The target is the quinol monooxygenase YgiN from Breoghania corrubedonensis.

Target sequence: MQTEGVVKELFSIVEVDLKPQYREVYLEAARAMIDAHRADPGLIAQAIHVSPTDPGHCIITIAWRDAHALKAHCDSQSLKTFLKETAPFVARPSIMRTYSIEKEQTLL

Starting nanobody, numbered sequentially rather than by an antibody scheme: DVQLQESGGGLVQAGGSLRLSCAASGSIPFGFLTGWWRQAPGKEREFVARISWDGTTSLADSVKGRFTISIDSAENTLALQMNRLKPEDTAVYYCFAATDDLYWGQGTQVTVSS

Here is the predicted structure of the unmutated complex.
Amino acid sequence: MQTEGVVKELFSIVEVDLKPQYREVYLEAARAMIDAHRADPGLIAQAIHVSPTDPGHCIITIAWRDAHALKAHCDSQSLKTFLKETAPFVARPSIMRTYSIEKEQTLL
Amino acid sequence: DVQLQESGGGLVQAGGSLRLSCAASGSIPFGFLTGWWRQAPGKEREFVARISWDGTTSLADSVKGRFTISIDSAENTLALQMNRLKPEDTAVYYCFAATDDLYWGQGTQVTVSS
């Protein structure tokens, strides 16, 4: 089954709230995890963003070619290891929200 | 009462080697997320190496190929083998262990002379 000319790309936002003393250790672990996945099939882009006004808050953004890529990442051993070792660093469980991209425009 | 204690720092000539050790008092287990950071005078603290509970290691680009991190779980110690040392490696080295809490050592001075 194939939809003519349409690719269902996905975009995920992971909201992370850190205990303050773990911020540096978490960010380094997260950066290492991002680097390890850089060449994963179907992972278009991934980045971590820090808040200039709330040092315990950060967001990870991930762009996916399709749902297959998202599922492969979510099932990966590297993600499981990361989540287990960083669980003590967060003030509450991190939340991942994923959106289907209906339309993408570059404005200017 | 849990503390981390570094040892093995000192003065060494460029090209030399040092082995840092970090021992834990109490029941803190190495083999979770543990590793080393360093801070040179007038600089921000920087990552050196870490080892995850599954044995996966990660090292900063500036030390890859020269430093090795290891754990002796039976002795509850973390080690950093530092080879081919450069003056740029001069810093206070801190071990850390992260489990339910985050523990830092007091630091050990490494000075590399040219």
């Amino acid at each position: 089954m194939q939809t003519e000319g349409v690719v269902k790309e996905l975009f995920s936002i992971v909201e992370v709230d850190l205990k303050p003393q773990y911020r540096e250790v978490y960010l380094e672990a997260a950066r290492a995890m991002i680097d390890a996945h850089r060449a994963d099939p179907g992972l278009i882009a991934q980045a971590i963003h820090v808040s200039p006004t709330d040092p315990g808050h950060c967001i990870i953004t991930i762009a996916w070619r399709d749902a297959h890529a998202l599922k492969a990442h979510c099932d990966s051993q590297s993600l499981k290891t990361f989540l287990k070792e960083t669980a003590p660093f967060v003030a509450r469980p991190s939340i991942m929200r994923t959106y289907s991209i209906e339309k993408e425009q570059t404005l200017l | 009462d849990v503390q981390l204690q570094e040892s093995g720092g000192g003065l060494v000539q460029a090209g030399g080697s040092l082995r840092l050790s970090c021992a834990a008092s109490g029941s803190i287990p190495f083999g979770f997320l543990t590793g080393w950071w360093r801070q040179a005078p007038g600089k921000e603290r920087e990552f050196v190496a870490r080892i995850s509970w599954d044995g996966t290691t990660s090292l900063a680009d500036s030390v890859k190929g020269r430093f090795t991190i290891s754990i002796d779980s039976a002795e509850n110690t973390l080690a950093l083998q530092m080879n081919r040392l450069k003056p740029e490696d001069t810093a206070v080295y801190y071990c850390f262990a992260a489990t339910d809490d985050l523990y830092w050592g007091q630091g050990t001075q490494v000075t590399v002379s040219s």

Every structure and outcome here is a computational prediction, and none has been measured.

## Mutant 1

Q: What happens when S52R puts a long cation in the binder's CDR2?

A: The predicted effect is negative. In the starting design, our first reference, S52 hydrogen-bonds to target E85. Arginine could in principle pair with that glutamate, but the mutant has no reliable modelled placement, so the cause stays unclear.

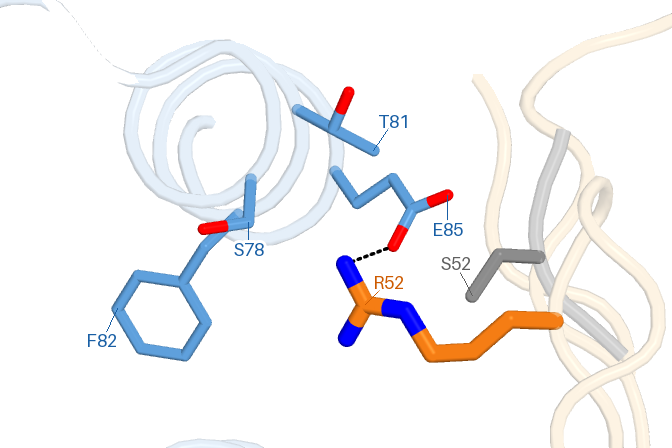
S52R beside target S78, T81, F82 and E85, with the old side chain gray, the new one orange and target residues blue. Each close-up shows one of several predicted models, with close polar atoms joined by dashes; the text counts only contacts that most of the models share.

## Mutant 2

Q: Does L33I, a change of branching in CDR1, matter?

A: Its predicted effect is neutral, and the reference stays. Isoleucine rests against target E85 and F89 just as leucine does, so the two similar hydrocarbons seem interchangeable here.

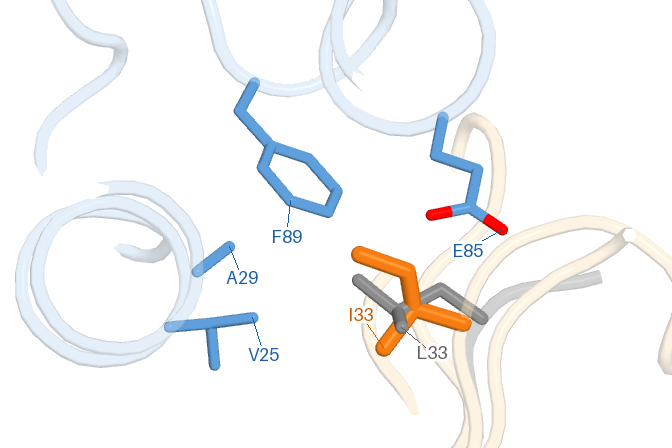
L33I with target V25, A29, E85 and F89.

## Mutant 3

Q: How does F32H, also in CDR1, fare?

A: The predicted effect is positive. Binder F32 has no lasting contact with the target, whereas H32 hydrogen-bonds to the backbone of target E85 and lies against E85 and P88. Histidine keeps a flat ring but adds nitrogens that can form hydrogen bonds, which probably explains the gain. F32H joins the reference.

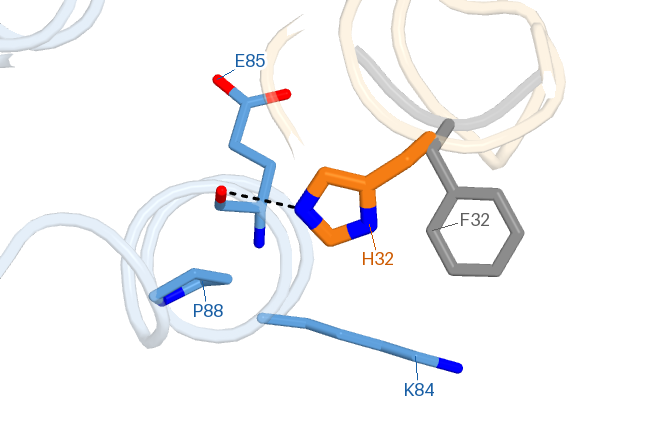
F32H near target K84, E85 and P88.

## Mutant 4

Q: What does S58R do in CDR2?

A: Here the predicted effect is positive. Binder S58 only grazes target R31 and A32. The longer R58 forms a salt bridge with target E28 and leans on A32, so reach and positive charge both appear useful, even though binder W53 and D54 let go of target T81. S58R is carried forward.

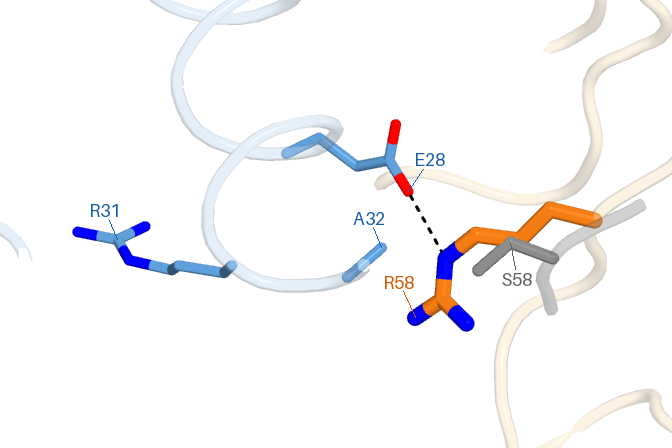
S58R with target E28, R31 and A32.

## Mutant 5

Q: What follows from S52N, which trades a hydroxyl for an amide?

A: A strongly negative effect is predicted. Binder S52 hydrogen-bonds to target E85, and asparagine is chemically able to do the same. Yet this mutant cannot be positioned on the target with confidence, leaving no contacts to explain the drop. The reference is unchanged.

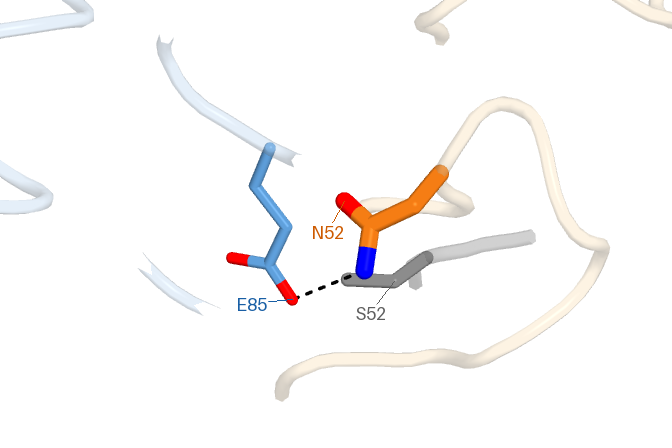
S52N beside target E85.

## Mutant 6

Q: How does CDR3 respond to L102P?

A: The predicted effect is strongly negative, and leucine stays. Binder L102 covers target Q21, Y22 and V25. Proline keeps a backbone hydrogen bond to Y22 but exchanges Q21 and V25 for P88 and F89. Binder H32 loses its bond to target E85, and binder E44 comes near the like-charged target E24. The rigid ring may be shifting how the whole nanobody sits.

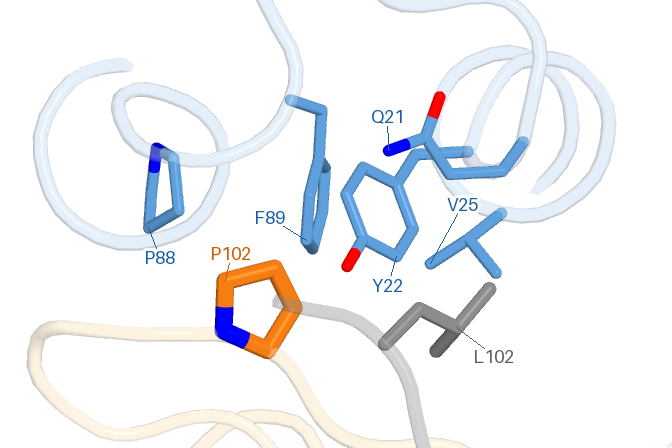
L102P among target Q21, Y22, V25, P88 and F89.

## Mutant 7

Q: What comes of L33Y, an aromatic ring in place of leucine?

A: This mutation has a positive predicted effect and enters the reference. Binder Y33 sits against target E85 and F89, as leucine does, so new partners do not explain the gain. A broader ring may simply fill the space better.

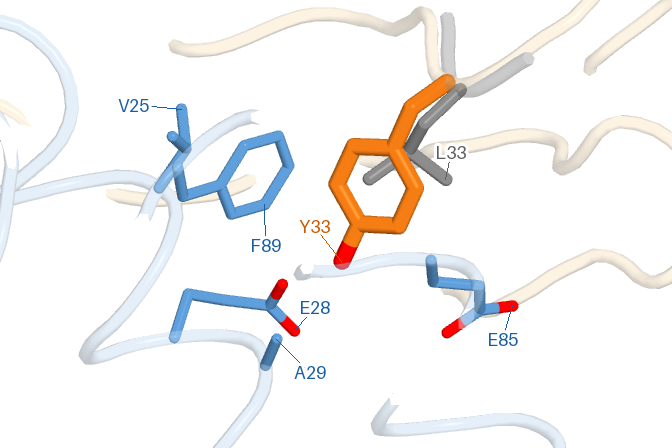
L33Y with target V25, E28, A29, E85 and F89.

## Mutant 8

Q: What is the result of D100L, which removes a charge from CDR3?

A: The predicted effect is negative, so aspartate remains. Binder D100 only brushes target Y22. L100 hydrogen-bonds to it through the backbone, which needs no leucine, while binder H32 leaves target P88. The hydrophobic side chain seems to find nothing to bury itself against.

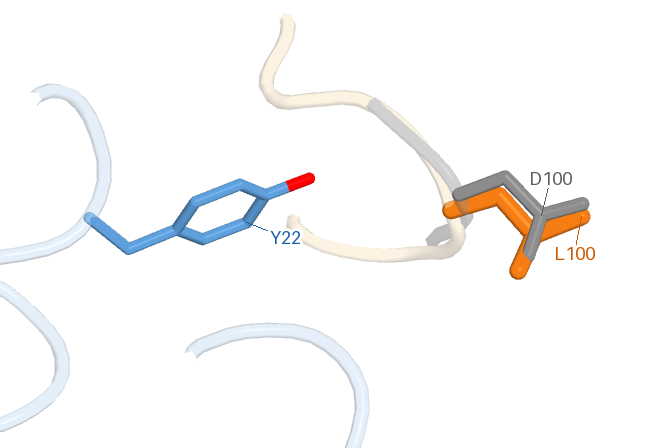
D100L next to target Y22.

## Mutant 9

Q: How does Y33D+R50K+S52H compare with the reference?

A: Its predicted effect is strongly negative, and it is set aside. In the reference, binder Y33 touches target E85 and F89, R50 pairs with target E28, and S52 bonds to E85. The mutant yields no trustworthy complex. An aspartate near E85 could be repelled, but the three mutations cannot be judged separately.

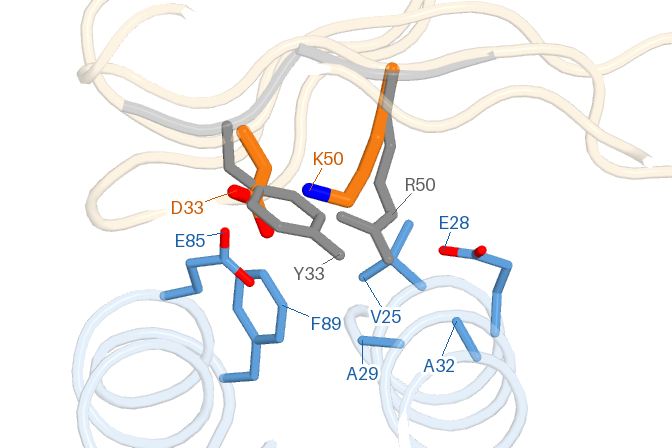
R50K and Y33D, laid onto the earlier design's pose, with target V25, E28, A29, A32, E85 and F89.

## Mutant 10

Q: What does the shorter, neutral side chain of R58N bring?

A: A negative predicted effect, so arginine stays. The salt bridge from binder R58 to target E28 disappears, and N58 scarcely reaches target A32. Binder H32 also loosens against target E85 and P88. Like serine before it, asparagine probably lacks the length and charge this position favors.

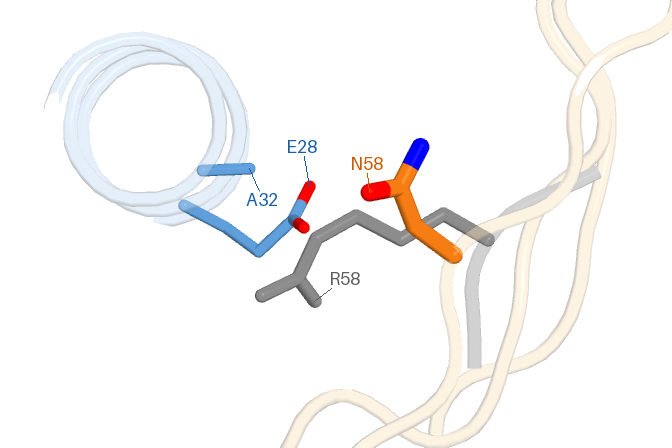
R58N with target E28 and A32.

## Mutant 11

Q: What about W53S+R58H+T99N, spanning CDR2 and CDR3?

A: Together their predicted effect is negative, and none is kept. Binder S53 gains hydrogen bonds to target E85 in place of tryptophan's contact with K84. However, H58 loses the bridge to target E28, N99 loses the backbone bond to target Y22, and binder H32 comes away from E85 and P88. The losses seem to outweigh the new bonds, though no single mutation can be blamed.

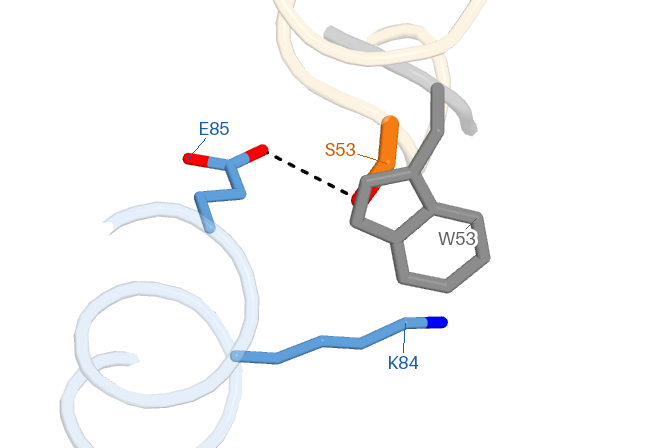
W53S beside target K84 and E85.

## Mutant 12

Q: What happens when T99G removes a CDR3 side chain?

A: The predicted effect is positive, and T99G passes into the reference. Binder residue 99 hydrogen-bonds to target Y22 through its backbone both before and after, so the contacts offer no explanation. Glycine may let the loop settle with less strain.

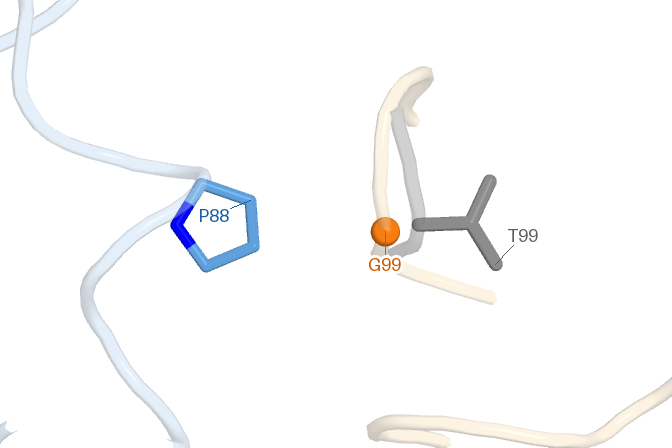
T99G near target P88.

## Mutant 13

Q: How does S52N fare now that the reference carries Y33 and G99?

A: The predicted effect is negative, and serine stays. Binder S52 bonds to and rests against target E85, which N52 hardly meets. Binder W53 picks up contacts with E85, but binder H32 loses its hold on E85 and P88. In this setting, the mutation seems to unsettle the residues sharing that glutamate.

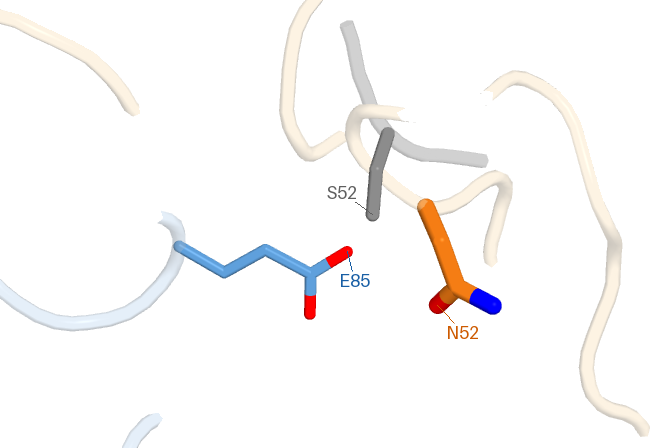
S52N with target E85.

## Mutant 14

Q: What does R50L, a hydrophobic swap in CDR2, do?

A: Its predicted effect is strongly negative, so it is dropped. Leucine still touches target E28 but cannot replace the salt bridge made by binder R50. Contacts also rearrange in CDR1, where binder H32 leaves target P88 and Y33 leaves V25. Putting hydrocarbon against a carboxylate in place of its counter-charge is a likely cost.

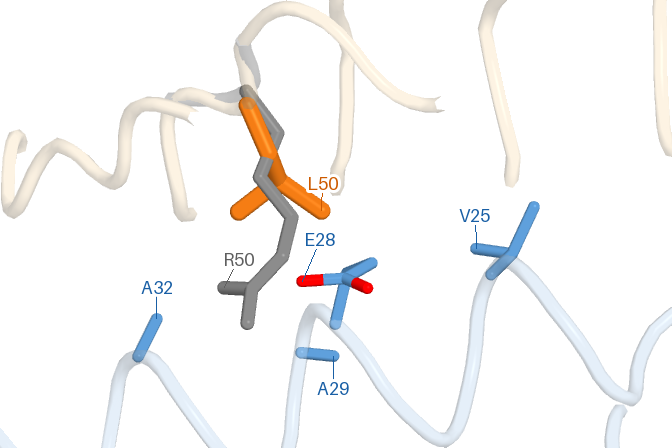
R50L, with the old binder laid onto the new pose, near target V25, E28, A29 and A32.

## Mutant 15

Q: How does the binder respond to I28V+S52N+D54E?

A: The predicted effect is positive, and all three join the reference. This time binder N52 keeps serine's hydrogen bond and close fit to target E85, and binder W53 also comes to rest on E85. Binder positions 28 and 54 have no stable target contact before or after. Since S52N alone is unfavorable in the same background, its companions may help indirectly, but neither can be credited individually.

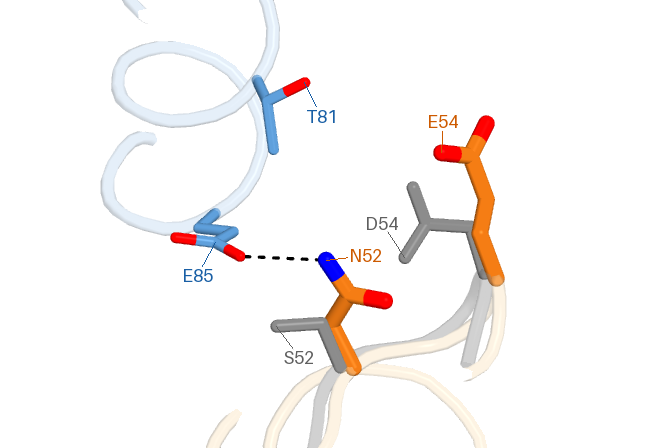
S52N and D54E with target T81 and E85.

## Mutant 16

Q: What follows when R50H replaces arginine with a polar ring?

A: The effect is predicted to be negative, and R50 remains. In the current reference it forms salt bridges with both target E28 and E85. Histidine, shorter and mostly uncharged, makes neither and only skims E85. A new bond from binder H32 to the backbone of target K84 apparently does not compensate.

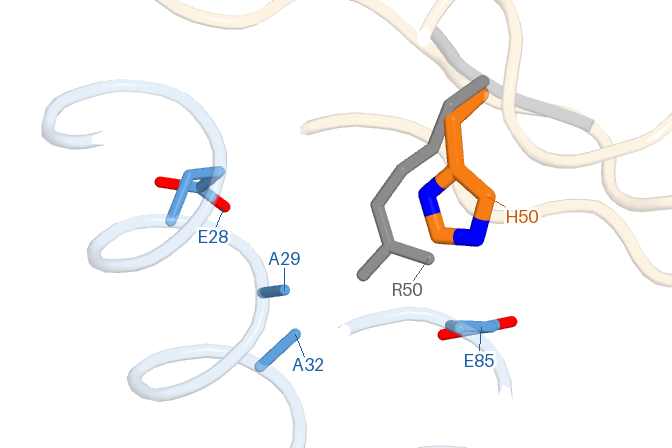
R50H among target E28, A29, A32 and E85.

## Mutant 17

Q: What is the outcome of W53D+R58Y+A98W?

A: The combination has a strongly negative predicted effect and is not kept. Binder D53 forms a salt bridge with target K84, and W98 spreads over target Y22, P88 and F89, where alanine meets only F89. But Y58 gives up the bridge to target E28, and binder H32 loses its bond to the E85 backbone. The new contacts may come at the expense of the established fit, with each mutation's share unknown.

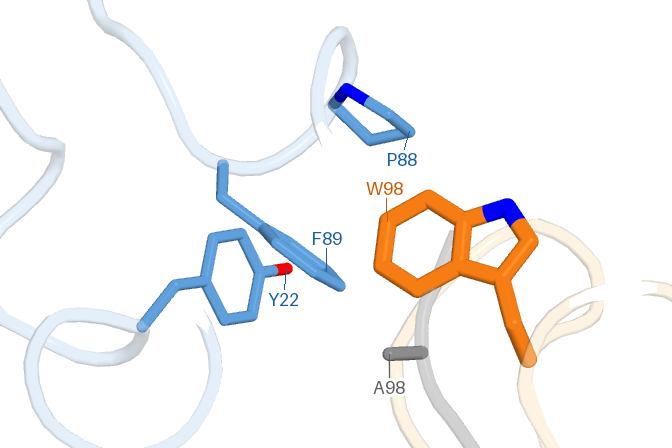
A98W against target Y22, P88 and F89.

## Mutant 18

Q: Where does R50Q+F96T+L102A leave the design?

A: The predicted effect is strongly negative, and the reference stands. The mutations remove the charge that binder R50 offers target E28 and E85, the ring of F96 that grazes target V25, and the bulk of L102 against target Q21 and Y22. No dependable binding arrangement emerges, so these losses are plausible causes that cannot be separated.

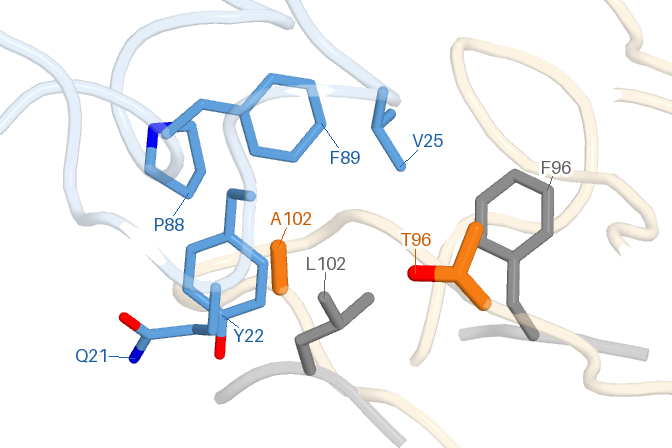
L102A and F96T with target Q21, Y22, V25, P88 and F89.

## What the target wants

The best design is mutant 15, which carries I28V+F32H+L33Y+S52N+D54E+S58R+T99G relative to the start. Its predicted improvement is large, and its interface is modelled with confidence.

Final sequence: DVQLQESGGGLVQAGGSLRLSCAASGSVPFGHYTGWWRQAPGKEREFVARINWEGTTRLADSVKGRFTISIDSAENTLALQMNRLKPEDTAVYYCFAAGDDLYWGQGTQVTVSS

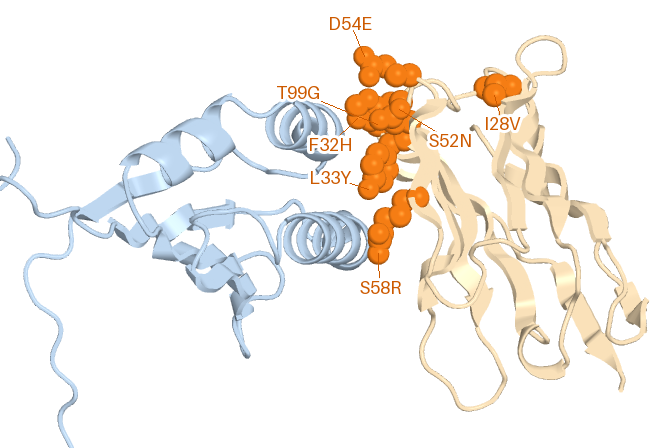
The final complex, with the target pale blue, the binder pale orange and side chains that differ from the start as orange spheres.

The predictions favor long, positively charged side chains facing the glutamates on the target's helices. Binder R50 bridges target E28 and E85, R58 also pairs with E28, and framework R45 meets target E24. Every mutant that replaces R50 or R58 fares worse.

Around target E85, P88 and F89, they favor rings with polar groups: histidine at binder position 32 and tyrosine at 33, with W53 resting on target K84 and E85. Binder position 52 supplies a hydrogen bond to E85, from serine or, only alongside I28V+D54E in these mutants, asparagine.

Target Y22 is held by backbone hydrogen bonds from binder residues 99 to 102, with glycine favored at 99 and leucine at 102. The framework adds aromatic cover, with W37 on target E24 and E28, F47 on E28 and W104 on V25.

The predictions argue against removing those arginines, and against arginine at binder position 52, leucine at 100 or proline at 102. They also suggest caution with any new contact that pulls binder H32 away from target E85 and P88, a loss shared by many of the poorer mutants.